Researcher: One residue stands out at this site on an ester cyclase from Actinomycetes: an arginine on a strand, among mostly hydrophobic neighbours. I have a 91-residue minibinder against it. How does the binder handle that arginine?
Target sequence: MSTQAKHDGTDAEAVLATAERNKELTRRFYAELVTGPNPDLLEEFVAPDAVDETTAGVNGIEDFRGHLAWIAGSAGKVTATVTDAVADGDRVVAFWRIEGTHTGELFGLPPTGKPFSGYSVSTLTFRDGKIVRYAVLPDRLGILQQLGGLG
Starting binder, the first parent sequence: NEELERQARELLREARRLYEQLDREERAAAGPDYDRAGAAAVLLMYAGTLGILADILEEPDNEELLREAIRIGHRFIRILRRDIREARRRQ

Backbone model:
Amino acid sequence: MSTQAKHDGTDAEAVLATAERNKELTRRFYAELVTGPNPDLLEEFVAPDAVDETTAGVNGIEDFRGHLAWIAGSAGKVTATVTDAVADGDRVVAFWRIEGTHTGELFGLPPTGKPFSGYSVSTLTFRDGKIVRYAVLPDRLGILQQLGGLG
Amino acid sequence: NEELERQARELLREARRLYEQLDREERAAAGPDYDRAGAAAVLLMYAGTLGILADILEEPDNEELLREAIRIGHRFIRILRRDIREARRRQ
Repeated sequence: MSTQAKHDGTDAEAVLATAERNKELTRRFYAELVTGPNPDLLEEFVAPDAVDETTAGVNGIEDFRGHLAWIAGSAGKVTATVTDAVADGDRVVAFWRIEGTHTGELFGLPPTGKPFSGYSVSTLTFRDGKIVRYAVLPDRLGILQQLGGLG
Repeated sequence: NEELERQARELLREARRLYEQLDREERAAAGPDYDRAGAAAVLLMYAGTLGILADILEEPDNEELLREAIRIGHRFIRILRRDIREARRRQ
């Protein structure tokens, strides 16, 4: 005899489903958009009014476009992969690896031509499946160490 | 799971301690050229990560989520320890 009446629409279940979707969106953000980078995909992942807290940006999604251009200018083609993530509701903390070649100025260092990798951590906030807040702690120290920029 | 919750609380306590230590070490490494606005922004991003972990601990109905938070916290602690060592090297 099945008397289950209500098992949809609970706040806890909705929060968990949202968190899992946001983690998957985060994996795709790095694997599809940052990898490349592929700025034509930007509006698929990032809200027009999003804030990149890493910069003092007030130009919404255009600050994200500038960030991707900076990556391309510094490292050309990169691969970015989420290595770990945790999410609670609309917020995600993600650890991710970037791999590239030092082909332009990066962290003040003129290009060396050397390959590098970095392990960064980001905080992402989602609204309706799009990023609305973003911050990243780049692996500046680890990358400079590889490139000979720390002395 | 009370043991898992205890581990998570201890981890968060250690991460907060290291965050405060990093702030002190970065200030001590500062010279006339120290960019406090840049260092402050980096520390605010660490505080954001700690905030998300703390929120997970306050609502721990999912053991899988707690295990994920503990794993992420350990990786975060390794970053904090590395940055503390580098700040001391610059002193």

Modeller: It answers with charge and with bulk. The arginine is the target's Arg91. Asp55, on the binder's helix 2, forms a salt bridge with it, while Ile52 packs against it and Val93. Further along helix 2, Val42, Met45 and Tyr46 cover the target's Leu137. Helix 3 runs beside it: Glu68 pairs with Lys23, Arg71 with Asp84 and Arg82 with Asp139, while Ile72 and Ile79 reach Phe95. Everything here, structures and outcomes alike, comes from computed prediction; no assay has measured any of it.

Researcher: Trial 1 is Arg75→Trp + Arg89→Ile, both on helix 3. Is the pair likely to be harmful to binding?

Modeller: Yes, likely very harmful; the parent sequence stays. Arg75 hydrogen-bonds to the target's Thr83 and packs on Asp84 and Phe95, whereas Arg89 only grazes Leu150. The variant has no reliable predicted pose, so its new contacts can't be read. Tryptophan can still pack on Phe95 but has no positive charge to offer near Asp84, which may matter. The trial can't divide the blame between the two mutations.

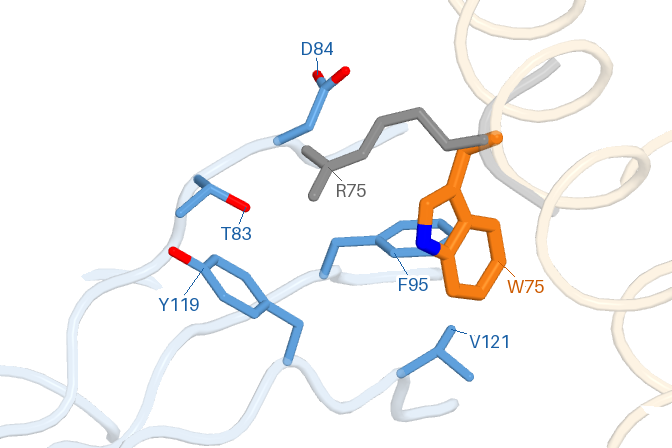
Arg75→Trp laid onto the earlier design's pose, with the old side chain gray, the new one orange, and target residues Thr83, Asp84, Phe95, Tyr119 and Val121 blue. The close-ups each come from a single predicted structure, whose polar contacts are dashed; the text goes by what most predictions agree on, which may be fewer bonds.

Researcher: Trial 2 is Glu68→Arg, also on helix 3. What's the likely effect?

Modeller: Likely a large loss in binding, so the parent sequence is unchanged. Glu68 sits between charges: it pairs with the target's Lys23, packs on Val86 and lies close to the like-charged Glu20. Arginine would ease the tension with Glu20 but give up the attraction to Lys23, a plausible reason for the loss. The model doesn't settle on a pose for this variant.

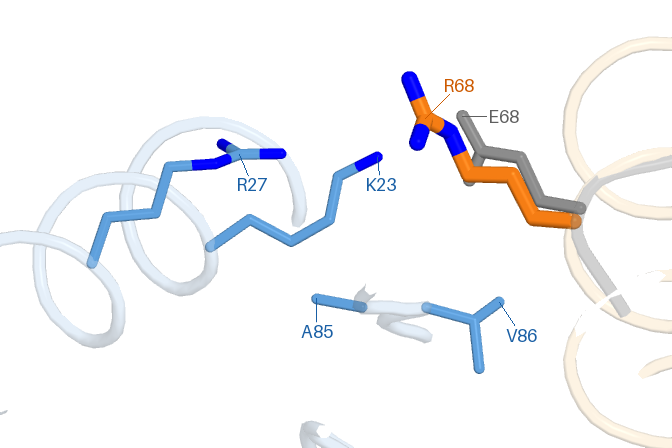
Glu68→Arg laid onto the earlier design's pose, near target residues Lys23, Arg27, Ala85 and Val86.

Researcher: Trial 3 is Arg71→Asn, one helical turn further on. Would this variant bind the target better or worse than the parent sequence?

Modeller: Much worse, by prediction, and it isn't carried forward. Arg71 makes a salt bridge with the target's Asp84. Asparagine is shorter and uncharged, so it can't replace that pairing, which probably contributes to the drop. Again the predicted complex is too uncertain to read contacts from.

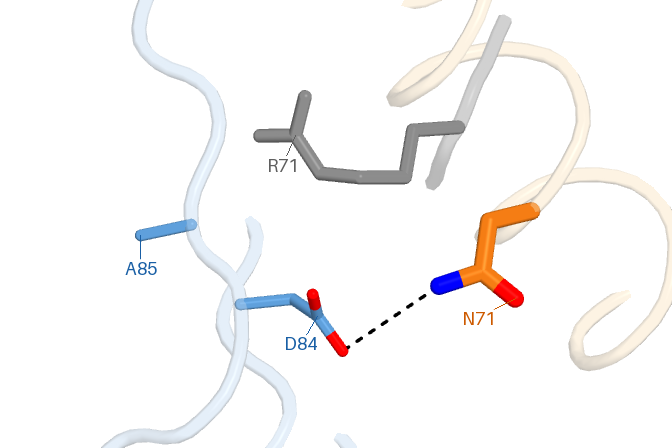
Arg71→Asn beside target residues Asp84 and Ala85.

Researcher: Trial 4 is Glu5→Arg + Asp61→Glu, one on helix 1 and one in the loop before helix 3. Neither residue has a steady target contact. What consequence does the pair have for binding?

Modeller: Predicted binding becomes much stronger, and this double mutant is the new parent sequence. Arg5 still touches nothing on the target. Glu61 now packs on the target's Leu16, perhaps because its side chain is longer, though it also lies near the like-charged Asp88. Elsewhere, Arg75 no longer packs on Asp84. The new Leu16 contact is suggestive, but the mutations came together, so neither can claim the gain.

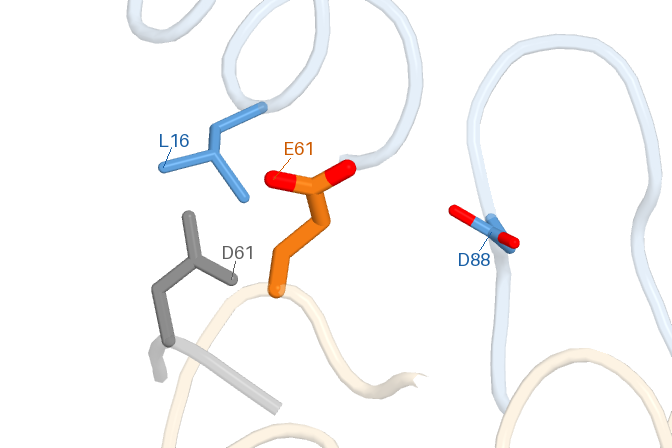
Asp61→Glu near target residues Leu16 and Asp88.

Researcher: Trial 5 is Ile52→Val + Glu86→Lys, on helices 2 and 3. Does this variant represent an improvement in binding?

Modeller: No, a large predicted regression; the trial 4 sequence remains the parent. There, Ile52 packs on the target's Arg91, Val93 and Thr123, and Glu86 on Leu141. Valine is smaller and may fill that patch less well, while lysine reverses the charge at 86. With no dependable pose and two mutations at once, the cause stays open.

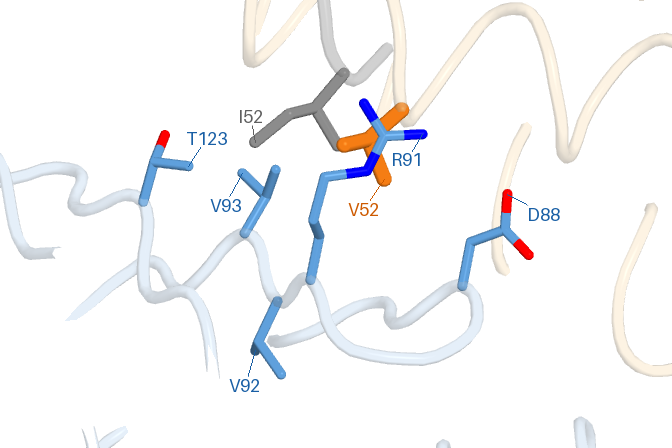
Ile52→Val near target residues Asp88, Arg91, Val92, Val93 and Thr123.

Researcher: Trial 6 is Glu59→Asn, in the loop. It has no steady target contact either. Should I prioritize it when choosing binders to make?

Modeller: No, deprioritize it; predicted binding falls sharply, and the parent sequence stands. Asn59 makes no steady contact of its own, but nearby Glu61 loses its packing on the target's Leu16. The mutation may therefore act indirectly, through the loop, although one lost contact hardly accounts for so large a drop.

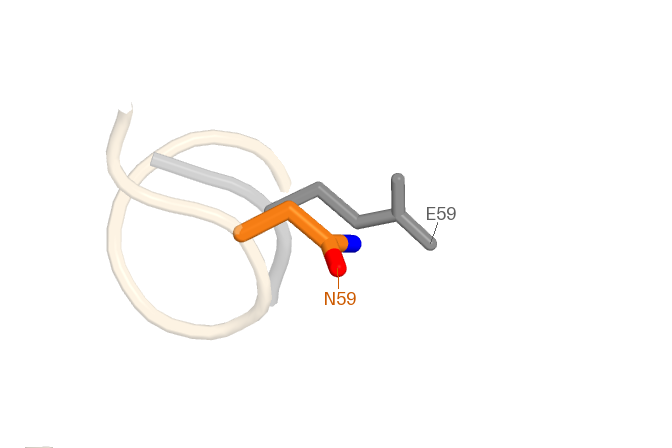
Glu59→Asn in the binder's loop, with no target residue close enough to be drawn.

Researcher: Trial 7 is Gly38→Glu, on helix 2, another position without steady contact. Is it likely to be harmful to binding?

Modeller: Yes, likely harmful, so the parent sequence is kept. Glu38 touches nothing steadily, yet contacts shift elsewhere. On the binder, Arg82 gains a hydrogen bond to the backbone of the target's Pro138, and Glu86 a salt bridge with Arg140. Against that, Glu68 loses its packing on Val86, Glu86 its packing on Leu141, and Arg89 comes close to the like-charged Arg140. Glu61 also moves out of Asp88's reach. The losses may outweigh the gains, but the contacts don't settle it.

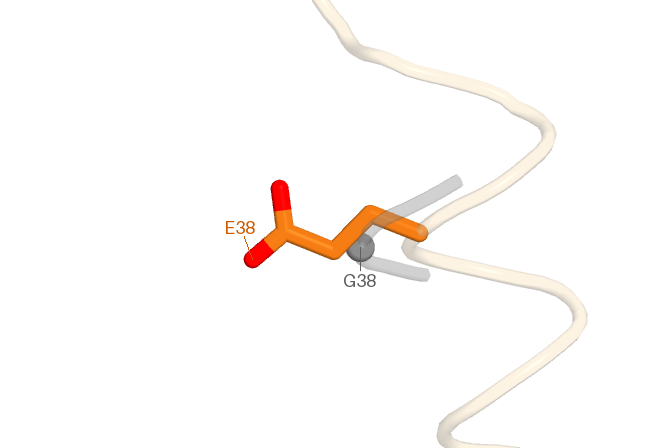
Gly38→Glu on helix 2, with no target residue close enough to be drawn.

Researcher: Trial 8 is Asp83→Glu + Arg89→Lys, both on helix 3 and both keeping their charge. What's the likely effect?

Modeller: Likely a large loss in binding; nothing carries forward. Asp83 has only a marginal contact with the target's Leu141, and Arg89 with Leu150. Those faint contacts don't explain the size of the loss, and the variant's pose is unreliable. Keeping the charge is evidently not enough to protect the prediction here.

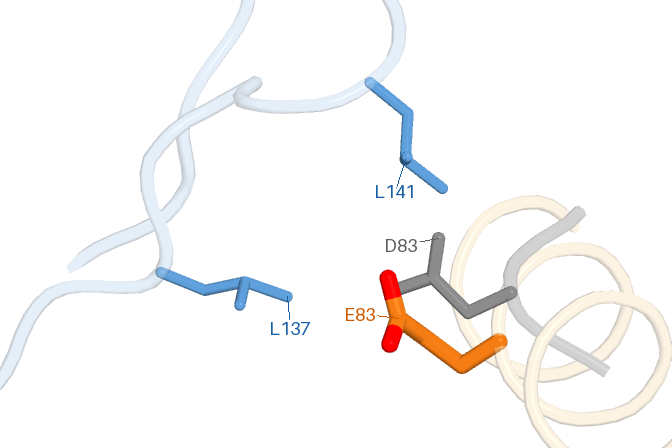
Asp83→Glu near target residues Leu137 and Leu141.

Researcher: Trial 9 is Ile72→Met + Arg82→Gln, again on helix 3. Would the variant bind better or worse than the parent sequence?

Modeller: Much worse, as predicted, and the parent sequence holds. Ile72 packs on the target's Asp84, Ala85, Val86 and Phe95, while Arg82 forms a salt bridge with Asp139. Methionine stays hydrophobic, but neutral glutamine can't keep the salt bridge, so that loss is one likely contributor. No trustworthy pose emerges, and the two effects can't be separated.

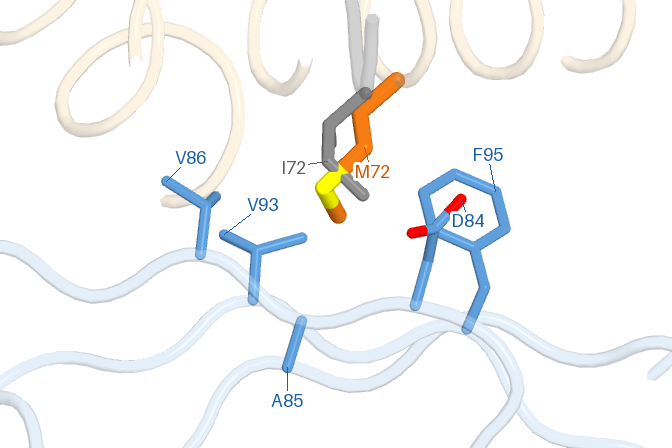
Ile72→Met near target residues Asp84, Ala85, Val86, Val93 and Phe95.

Researcher: Trial 10 is Asp55→Glu, the residue facing Arg91. What consequence does it have for binding?

Modeller: Predicted binding becomes weaker, and Asp55 stays in the parent sequence. Glu55 keeps the salt bridge with the target's Arg91, so the listed contacts don't explain the loss. The longer side chain may simply suit the spot less well.

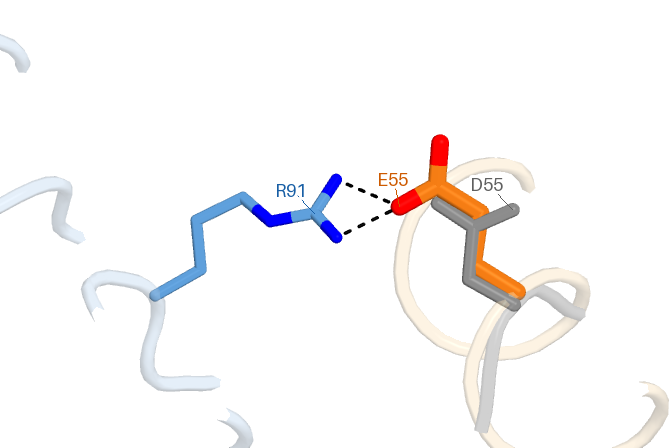
Asp55→Glu facing target residue Arg91.

Researcher: Trial 11 is Met45→Gln + Leu65→Tyr, on helices 2 and 3. Does it represent an improvement?

Modeller: No, a large predicted regression, so the parent sequence is retained. Met45 packs on the target's Thr54, Ala135 and Leu137; Leu65 makes only slight contact with Val86 and Ala87. Polar glutamine is a poorer match for the hydrophobic part of that surface, a reasonable but unproven cause, since Tyr65 arrives with it and the pose is unclear.

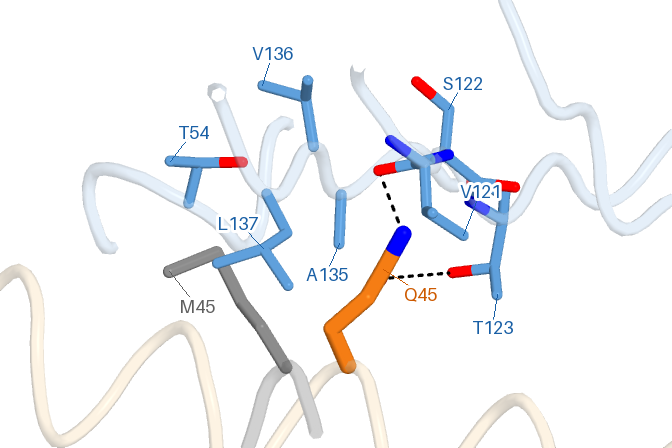
Met45→Gln near target residues Thr54, Val121, Ser122, Thr123, Ala135, Val136 and Leu137.

Researcher: Trial 12 is Ile79→Leu, on helix 3, where the isoleucine packs on Phe95 and Val121. Should I prioritize it?

Modeller: Yes, prioritize it; predicted binding rises, and Leu79 enters the parent sequence. Leucine keeps the packing on the target's Val121 but loses Phe95, and Met45 drops its contact with Thr54. Contact by contact that looks like a loss, so the gain goes unexplained. The two side chains are equally greasy but differently shaped, and a better fit is only a guess.

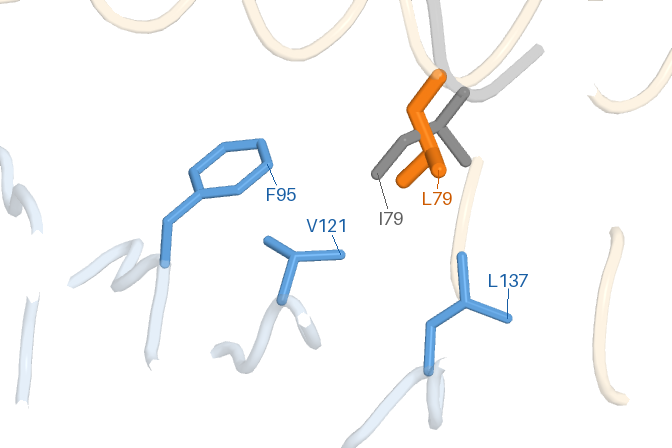
Ile79→Leu near target residues Phe95, Val121 and Leu137.

Researcher: Trial 13 is Gly38→Glu + Ile52→Val, bringing back two earlier mutations, now together. Is the pair likely to be harmful to binding?

Modeller: Yes, likely harmful; the parent sequence keeps Gly38 and Ile52. This time Glu38 forms a salt bridge with the target's Arg140, and the binder's Thr49 gains a hydrogen bond to Thr123. Val52 still packs on Arg91 and Val93 but loses Thr123, as might be expected of a smaller side chain. The new polar contacts evidently don't compensate, though the pair can't show which mutation costs more.

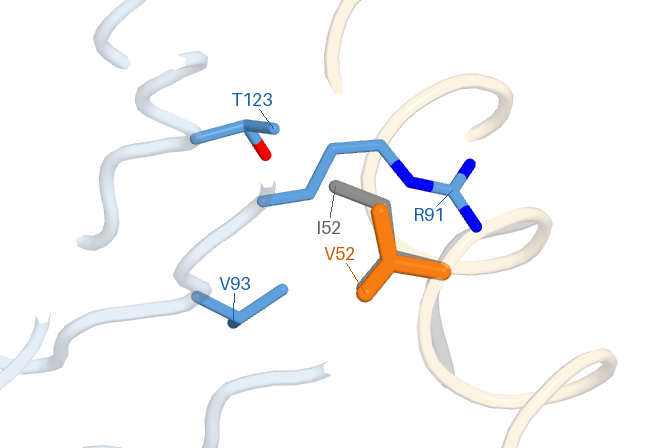
Ile52→Val near target residues Arg91, Val93 and Thr123.

Researcher: Trial 14 is Glu68→Arg, tried again in the improved parent sequence. What's the likely effect now?

Modeller: Likely a loss in binding, so Glu68 remains. This time the contacts are readable: Arg68 still packs on the target's Val86, but it sits close to the like-charged Lys23 where Glu68 had a salt bridge. Arg71 also loses its packing on Asp84. Swapping attraction for repulsion at Lys23 is the likeliest reason.

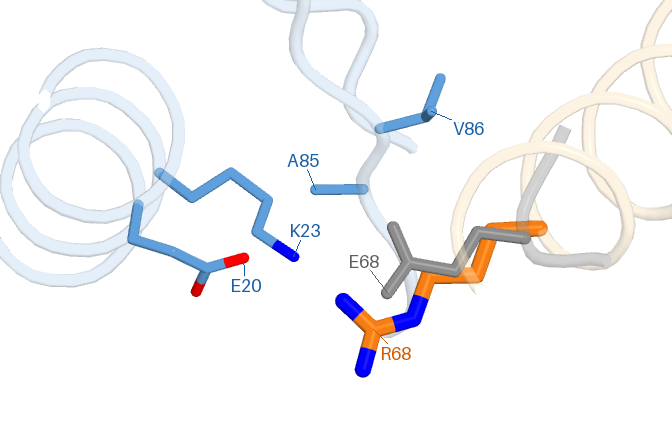
Glu68→Arg near target residues Glu20, Lys23, Ala85 and Val86.

Researcher: Trial 15 is Glu64→Arg, at the start of helix 3, with no steady target contact. Would it bind better or worse than the parent sequence?

Modeller: Neither; predicted binding is about the same, and the parent sequence stays as it is. Arg64 finds no steady contact either, which fits the lack of change even with the charge reversed.

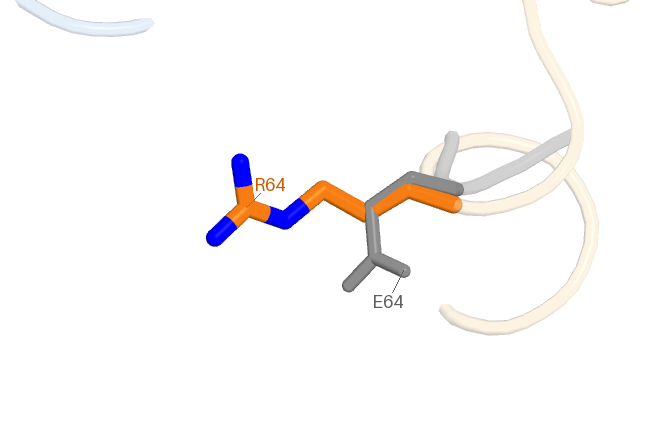
Glu64→Arg at the start of helix 3, with no target residue close enough to be drawn.

Researcher: So which sequence is the overall best?

Modeller: The one from trial 12, which carries Glu5→Arg, Asp61→Glu and Ile79→Leu. It is predicted to bind far better than the starting design, and its modelled interface is confident.
Final binder: NEELRRQARELLREARRLYEQLDREERAAAGPDYDRAGAAAVLLMYAGTLGILADILEEPENEELLREAIRIGHRFIRLLRRDIREARRRQ

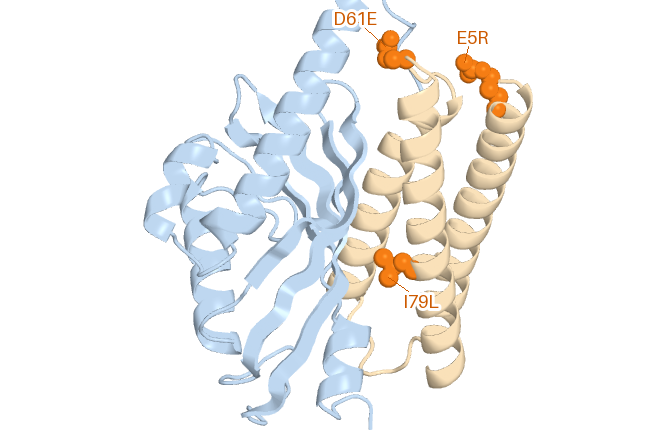
The whole final complex, with the target pale blue, the binder pale orange, and the side chains that differ from the start shown as orange spheres.

Researcher: What does this target want from a binder?

Modeller: The predictions favor three things. First, matched charges: Asp55 for the target's Arg91, Glu68 for Lys23, Arg71 for Asp84, and probably Arg82 for Asp139. Arginine at 68 loses in both trials and asparagine fails at 71, while the evidence at 82 comes from a paired mutation. Even glutamate at 55 is predicted to be worse, so the right charge alone isn't enough.

Second, hydrophobic side chains where the helices cross the strands: Val42, Met45 and Tyr46 around Leu137, Ile52 by Val93, Ile72 by Val86 and Phe95, and leucine at 79 by Val121. Of these, only 79 is tested alone; changes at 45, 52 and 72 lose, but always in company, and 42 and 46 are untested.

Third, care with the loop and the quiet positions. Glu59 looks worth keeping, and Glu61 is promising, though its gain is shared with Arg5. In the final model, Glu59 packs on the target's Lys6, and Glu61 reaches Lys6, His7 and Leu16. Avoid glutamate at 38, which loses alone and in a pair. Position 64 appears tolerant, but a lack of contact doesn't make a residue free to change: Glu59 has no steady contact when it is mutated, and the predicted cost is large.